# Substitutions in a minibinder against a probable dihydroxyacetone kinase regulator

The target is a probable dihydroxyacetone kinase regulator from Eubacteriales.

Target sequence: MEKRDTKADFLTAFWKLYEKKEINKISIGELCRLAGYNRTTFYVYYKDIYDLLNKAVESIFMPIKEELLSSLDFTNILEEDIIEKLFSNMLQRNEKYIELLFLHQHYLILAEKLKGEFLALMRKELKDNAGSLESVEYVFEYQVSAVFGVIKYWFQSGKKLSESDLAELIYSISTRGALPSIRAELTEKQG

Starting binder: KKKKKEKKKKEKKRLKQLFFQALREFRRRLKKAKSEEDKAELAVRFERTTSLLALLYAFTNPDDQ

This is the structural model for those sequences.
């Protein structure tokens, strides 16, 4: 009876409904009844159900932002252990929600934001080398699309690879290329 | 609310600073790298770090109150 967190109640209700239905089948009335509020309260916080979806996606990433900003500095900026730990913790805490985003194809929100923001930041830094920027844009588009596609397939196929085997596969594709990686698997020594 | 907006602005600025520091460090280490394997490993570290920073930057919205 003491404290209620209205946003948390809406997020909890959202994830319960999102597990069972497509976003366009979730009514505001149904959401409000499940969360325990009226429509007026919903519209204090959100424009519509898609705004709530965006906030739900944001909520997955914001708990690790503080940890990253306190852990990462100029002396350790490219240390792989810190970044891997942050991703692993995020996945472990939110695996069900991340899986739902991939199964509903709303992982594209993440991919679109990443591609757009990464390229915008890089463009500011690479302005004096504009001739090579277009190739970088295509290569990064390929890389992001490929990685998200592999993760989507992993969820859709029932996570048959372990997380470490998936990470090793993504690493191999990222450093060697997809076709050379397939060739290596097919020609590796059997004994 | 106004404190929360200012906090997000500071966080967004810090994330951007870290992104550009990662790029500077990548360029510095790439010049010193001796093998294609070392360069490929460095590129993966760079991509993972900057991808996380860019994603958190994109989702840090001071105007979401």
């Amino acid at each position: 009876m003491e404290k209620r967190d209205t946003k948390a109640d809406f997020l909890t209700a959202f994830w319960k409904l999102y597990e069972k239905k497509e976003i366009n089948k979730i009514s505001i009335g149904e959401l409000c009844r499940l969360a325990g509020y009226n429509r007026t309260t919903f519209y204090v916080y959100y424009k519509d159900i898609y705004d709530l979806l965006n906030k739900a996606v944001e909520s997955i990433f914001m708990p690790i932002k503080e940890e990253l900003l306190s852990s990462l500095d100029f002396t350790n900026i490219l240390e792989e252990d810190i970044i891997e730990k942050l991703f692993s913790n995020m996945l472990q805490r939110n695996e069900k929600y991340i899986e739902l985003l991939f199964l509903h194809q709303h992982y594209l929100i993440l991919a679109e934001k990443l591609k757009g923001e990464f390229l915008a930041l890089m463009r500011k830094e690479l302005k004096d080398n504009a001739g090579s920027l277009e190739s970088v844009e295509y290569v990064f588009e390929y890389q992001v699309s490929a990685v998200f596609g592999v993760i989507k397939y992993w969820f859709q196929s029932g996570k048959k690879l372990s997380e470490s085997d998936l990470a090793e596969l993504i690493y191999s594709i990222s450093t060697r290329g997809a076709l050379p990686s397939i060739r290596a698997e097919l020609t590796e020594k059997q004994g | 609310k106004k404190k929360k907006k200012e906090k997000k602005k500071k966080e967004k600025k810090r994330l951007k600073q870290l992104f550009f520091q990662a790029l500077r460090e990548f360029r510095r280490r790439l010049k010193k790298a001796k093998s294609e394997e070392d360069k490929a490993e460095l590129a993966v570290r760079f991509e993972r770090t900057t991808s996380l920073l860019a994603l958190l930057y994109a989702f840090t919205n001071p105007d979401d109150q």

All structures and outcomes here are computed predictions, untested by experiment.

## V44L/R48E/L56K

The helix 2 mutant V44L/R48E/L56K is strongly disfavored by the calculation relative to the starting binder. Originally, binder V44 touches target Y171, R48 forms salt bridges with target E80 and E84, and L56 lies against target F61 and K65. The mutant cannot be placed reliably, possibly because both new charges face like charges.

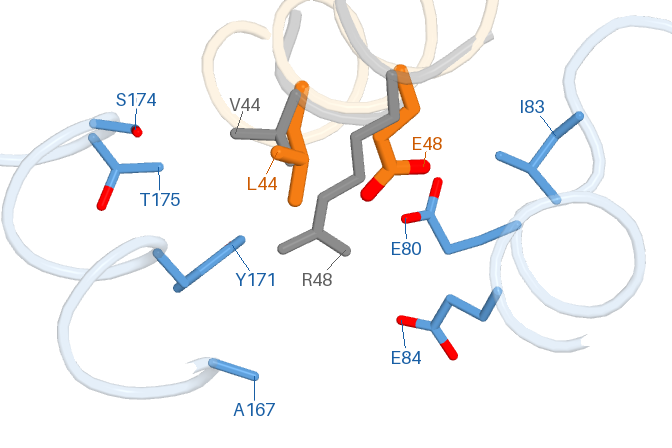
R48E/V44L overlaid on the earlier pose near target E80, E84 and Y171, with old side chains gray, new ones orange and target residues blue. Only one of the repeated predictions is pictured each time, with dashes for its possible hydrogen bonds; some don't hold up in repeat predictions, and the text doesn't count them.

## K8R/F20M/A22Y

Predicted binding is reduced by K8R/F20M/A22Y in helix 1. Binder M20 still meets target L121 and E125, and Y22 reaches target L78 as well as I77. Binder R8, although still positive, loses the salt bridge to target E58, which may contribute to the decline.

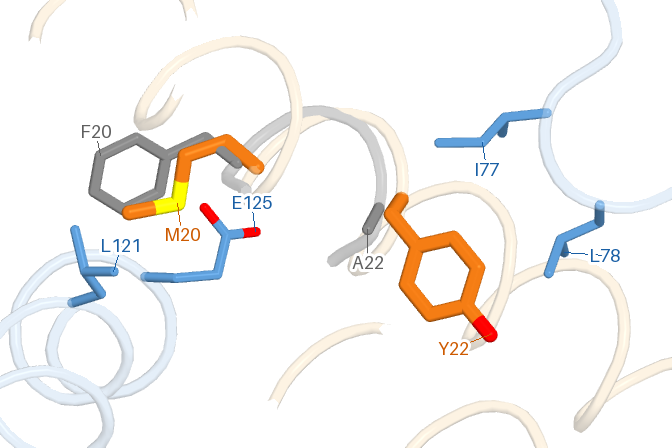
F20M/A22Y beside target I77, L78, L121 and E125.

## F20A/E47F/A54S

F20A/E47F/A54S is predicted to be tolerated, without benefit. Binder position 20 gives up target L121, position 47 trades target Q143 for F140, and S54 adds target E117. Gains and losses may cancel, and the starting binder remains the running best.

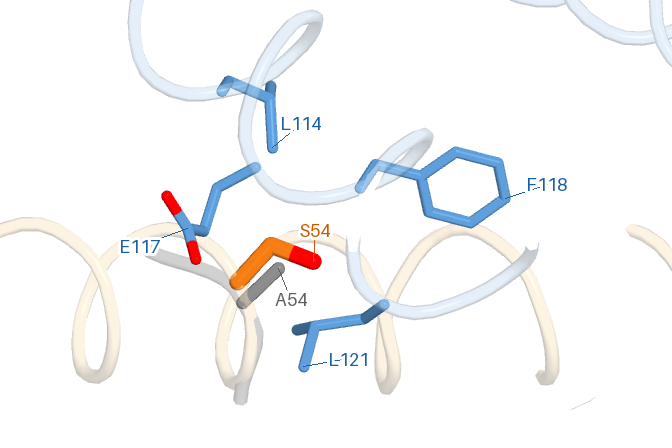
A54S among target L114, E117, F118 and L121.

## L15I/K16F/T50L

The predicted effect of L15I/K16F/T50L is strongly negative. Binder L15, K16 and T50 originally contact target L69, L121 and F118, respectively. The bulkier F16 and L50 might crowd the interface, but without a dependable structure the cause is unresolved.

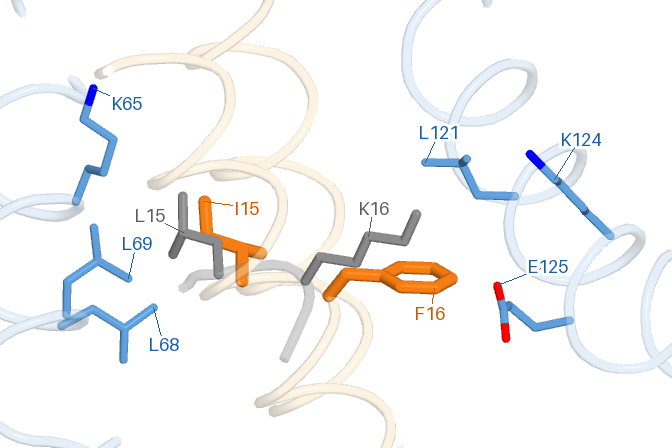
L15I/K16F near target L69 and L121.

## L15F/Q21V/R48N

L15F/Q21V/R48N is inferior by the score. The binder shifts, with F15 adding target K65 and V21 adding target I77. Its neutral N48 touches target I83 in place of the salt bridges to E80 and E84, an exchange that may outweigh the added packing.

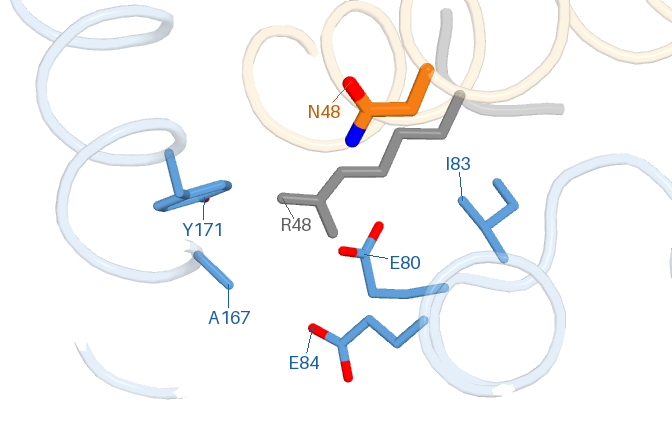
R48N near target E80, I83 and E84.

## L15Y/E47P/R48F

L15Y/E47P/R48F is predicted to be severely damaging. The replaced residues contact target L69, Q143 and the E80/E84 pair, respectively, and no reliable complex emerges. Proline lacks a backbone hydrogen-bond donor and plausibly disrupts binder helix 2.

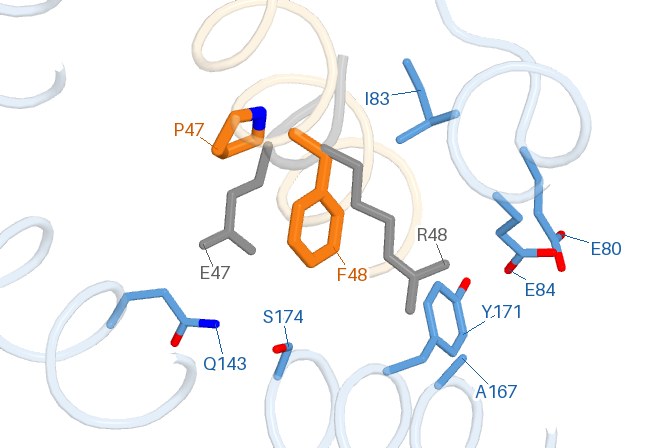
R48F/E47P near target E80, E84 and Q143.

## E11K/R45L/E47P

Predicted binding is sharply reduced with E11K/R45L/E47P. Binder E11 originally pairs with target K65, and R45 lies against target E80. The mutant's placement is uncertain, but charge reversal, loss of a complementary charge and a proline within helix 2 could each contribute.

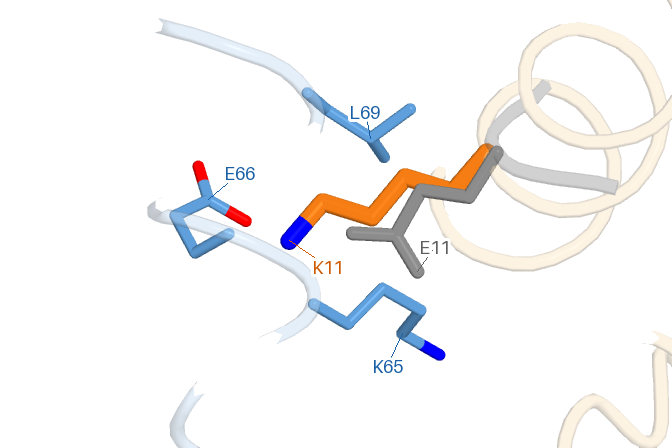
E11K overlaid on the earlier pose near target K65, E66 and L69.

## L15K/F46L/L52N

The calculation heavily disfavors L15K/F46L/L52N. In the running best, binder L15 meets target L69, F46 only grazes target L78, and L52 nestles among target I64, L68, I83, L86 and F87. Polar replacements probably suit these hydrophobic sites poorly, though no trustworthy pose confirms this.

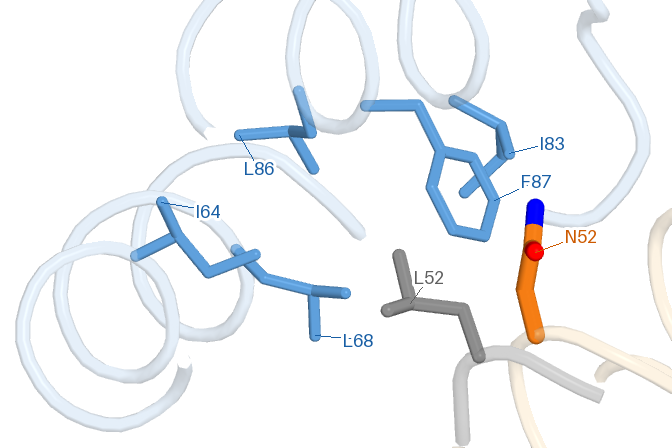
L52N overlaid on the earlier pose among target I64, L68, I83, L86 and F87.

## E47F/L56A/Y57K

Predicted binding is improved by E47F/L56A/Y57K in helix 2, and this mutant becomes the running best. Where binder E47 touches only target Q143, F47 also covers hydrophobic F140 and V144. Binder K57 retains the tyrosine's packing and adds a salt bridge to target E117, while A56 releases target F61 but keeps K65. The new packing and charge pair plausibly help, although no substitution is isolated and E47F also occurs in an earlier neutral mutant.

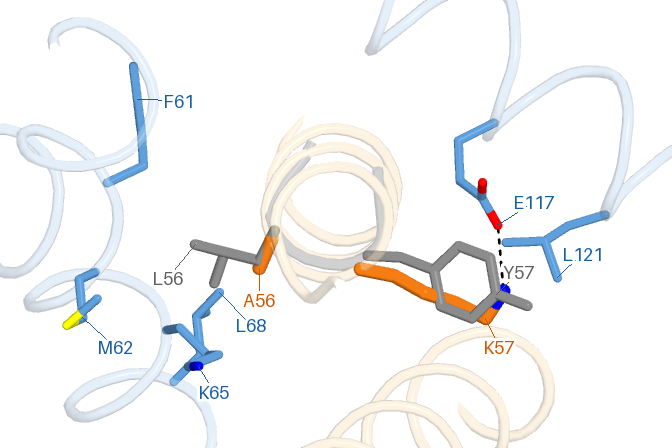
L56A/Y57K near target F61, K65, E117 and L121.

## E11D/D38E/R48F

E11D/D38E/R48F leaves predicted binding essentially unchanged and is not carried forward. Binder D11 preserves the salt bridge to target K65 but approaches negatively charged E66. Binder position 38 still makes no lasting contact, while F48 exchanges a salt bridge with target E80 for packing against F87, V147 and I170.

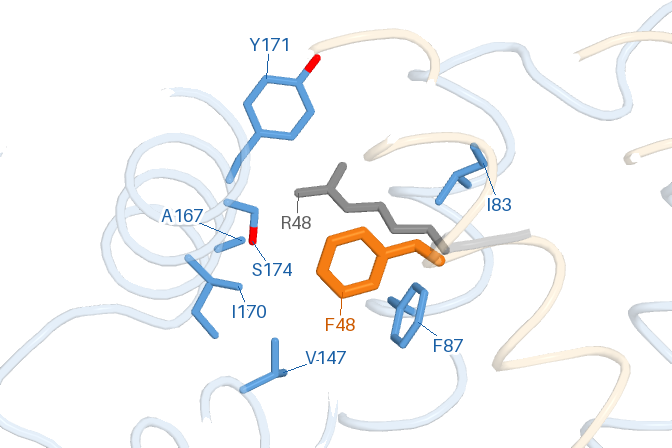
R48F near target F87, V147 and I170.

## F20M/A40I/L55H

F20M/A40I/L55H is far inferior by the score. In the running best, binder F20 meets target L121, A40 meets target T175, and L55 rests against target F61, L110 and L114. The mutant has no dependable pose; a polar histidine in that hydrophobic patch, or extra bulk at binder position 40, may be responsible.

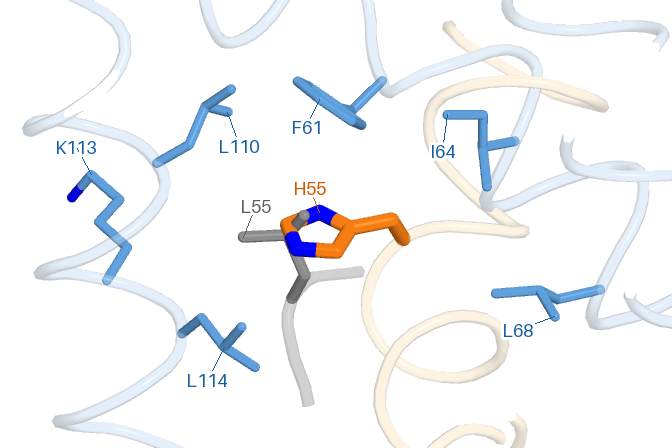
L55H overlaid on the earlier pose near target F61, L110 and L114.

## E25D/E41D/F59D

For E25D/E41D/F59D, the predicted effect is strongly negative. Binder E25 and E41, both shortened here, otherwise reach target I77/L78 and Y171, while F59 covers target V57, E58, F61, L110 and K113. Aspartate would likely sacrifice this aromatic packing and repel target E58, though the new arrangement is uncertain.

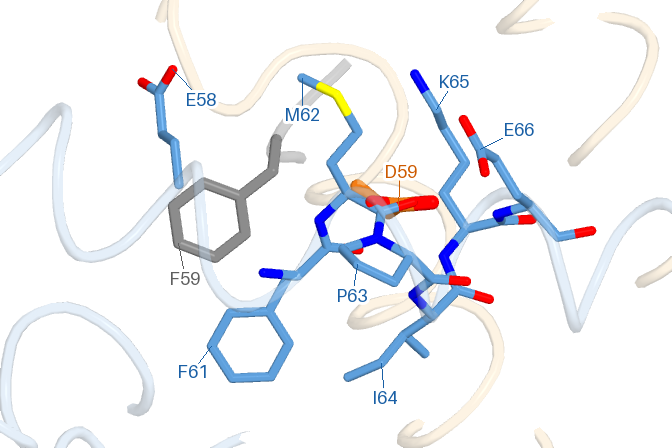
F59D overlaid on the earlier pose near target E58 and F61.

## A22G/L23P/E41K

A22G/L23P/E41K is predicted to be highly damaging. Beforehand, binder A22 skims target I77 and L78, L23 contacts target E125, and E41 contacts target Y171. Adjacent glycine and proline probably destabilize helix 1, which could explain why no convincing complex emerges.

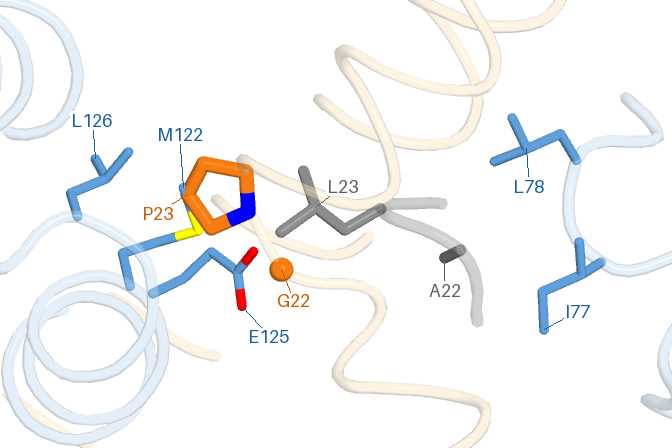
L23P/A22G overlaid on the earlier pose near target I77, M122 and E125.

## R48F/T50S/A54S

R48F/T50S/A54S in helix 2 is favored by the calculation and becomes the running best. Binder F48 replaces the salt bridge to target E80 with hydrophobic packing against F87 and V147, and both serines keep their predecessors' contacts around target F118. Nearby, binder F47 gains target V147, and R45 gains target I83 and a hydrogen bond to the L78 backbone. R48F and A54S each also occur in neutral mutants, so the benefit may depend on T50S or on the combination.

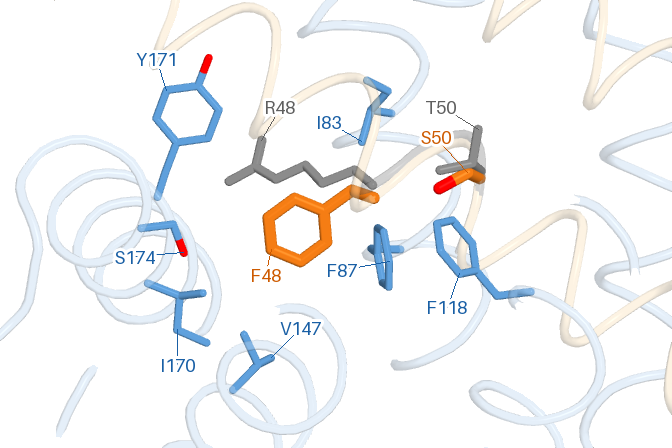
R48F/T50S near target F87, F118 and V147.

## E11D/K16E/T60N

The predicted effect of E11D/K16E/T60N is roughly neutral, so the running best stands. Binder E16 gains a salt bridge to target K124, and loop residue N60 hydrogen-bonds to target K65. Repulsion between binder D11 and target E66 may offset these additions.

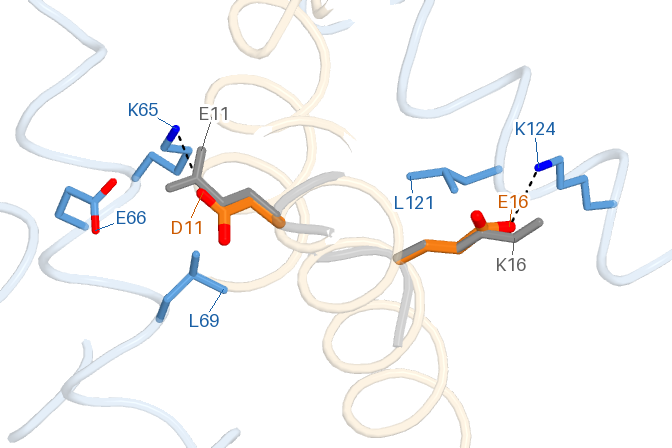
E11D/K16E near target K65, E66 and K124.

## K16E/F20G/E25A

K16E/F20G/E25A in helix 1 is predicted to be tolerated, but brings no advantage and is not retained. Binder E16 again pairs with target K124, G20 gives up most of the phenylalanine's contact, and A25 keeps target L78 but loses I77. Large side chains at binder positions 20 and 25 appear dispensable in this combination.

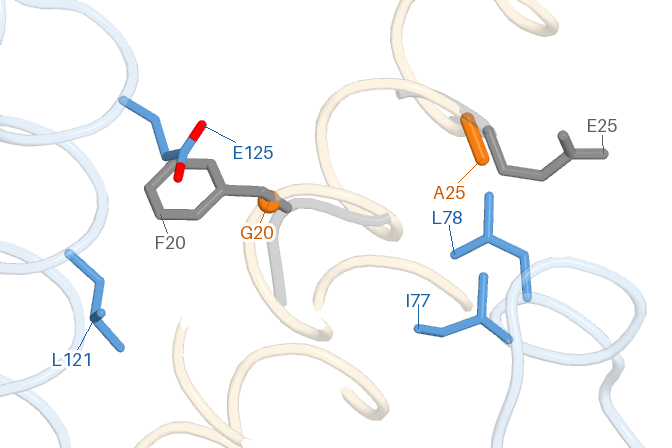
E25A/F20G beside target I77, L78, L121 and E125.

## E11Y/E25R/D64E

Predicted binding is greatly reduced by E11Y/E25R/D64E. Binder Y11 cannot form the salt bridge to target K65, R25 reverses a charge beside target I77 and L78, and E64 lengthens an acidic loop residue near target E58. With no reliable placement, their contributions remain unclear.

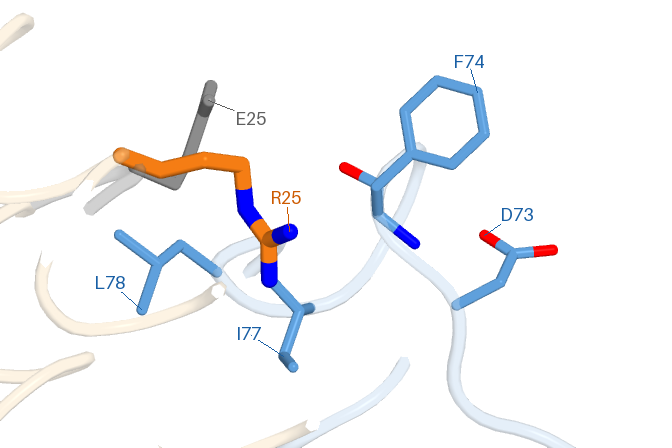
E25R overlaid on the earlier pose near target I77 and L78.

## E47F/R48F/T50S/A54S/L56A/Y57K

The overall best design carries these substitutions. It is far superior to the starting binder by the score, and its interface is confidently predicted.

Final binder: KKKKKEKKKKEKKRLKQLFFQALREFRRRLKKAKSEEDKAELAVRFFFTSSLLSLAKAFTNPDDQ

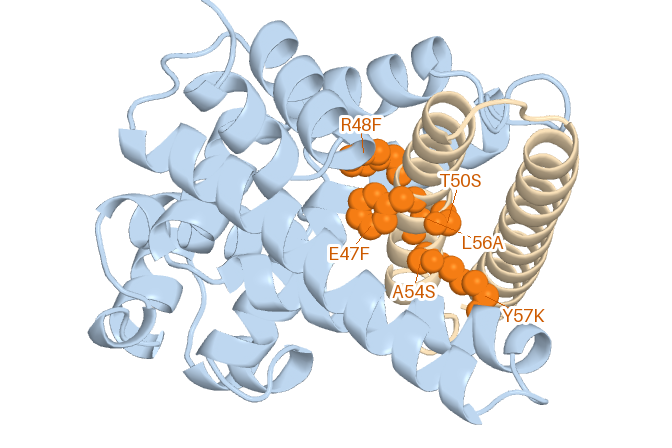
The final complex, with the target pale blue, the binder pale orange and the substituted side chains as orange spheres.

The predictions favor a hydrophobic face on binder helix 2: F47 and F48 against target F140, V144, V147 and F87, L52 against target L68, L86 and F87, and L55 and F59 around target L110. Small side chains suit binder positions 50, 54 and 56. Helix 1 adds L15 against target L69 and F19 against target F118, L121 and M122. Complementary charges border this core, pairing binder E11 with target K65, R45 with target E79 and E80, and K57 with target E117.

The predictions disfavor mutants with helical prolines, polar residues at binder positions 52, 55 or 59, or no acidic residue at position 11, and extra peripheral salt bridges do not reliably help. Because the substitutions come in groups, each of these preferences is an inference.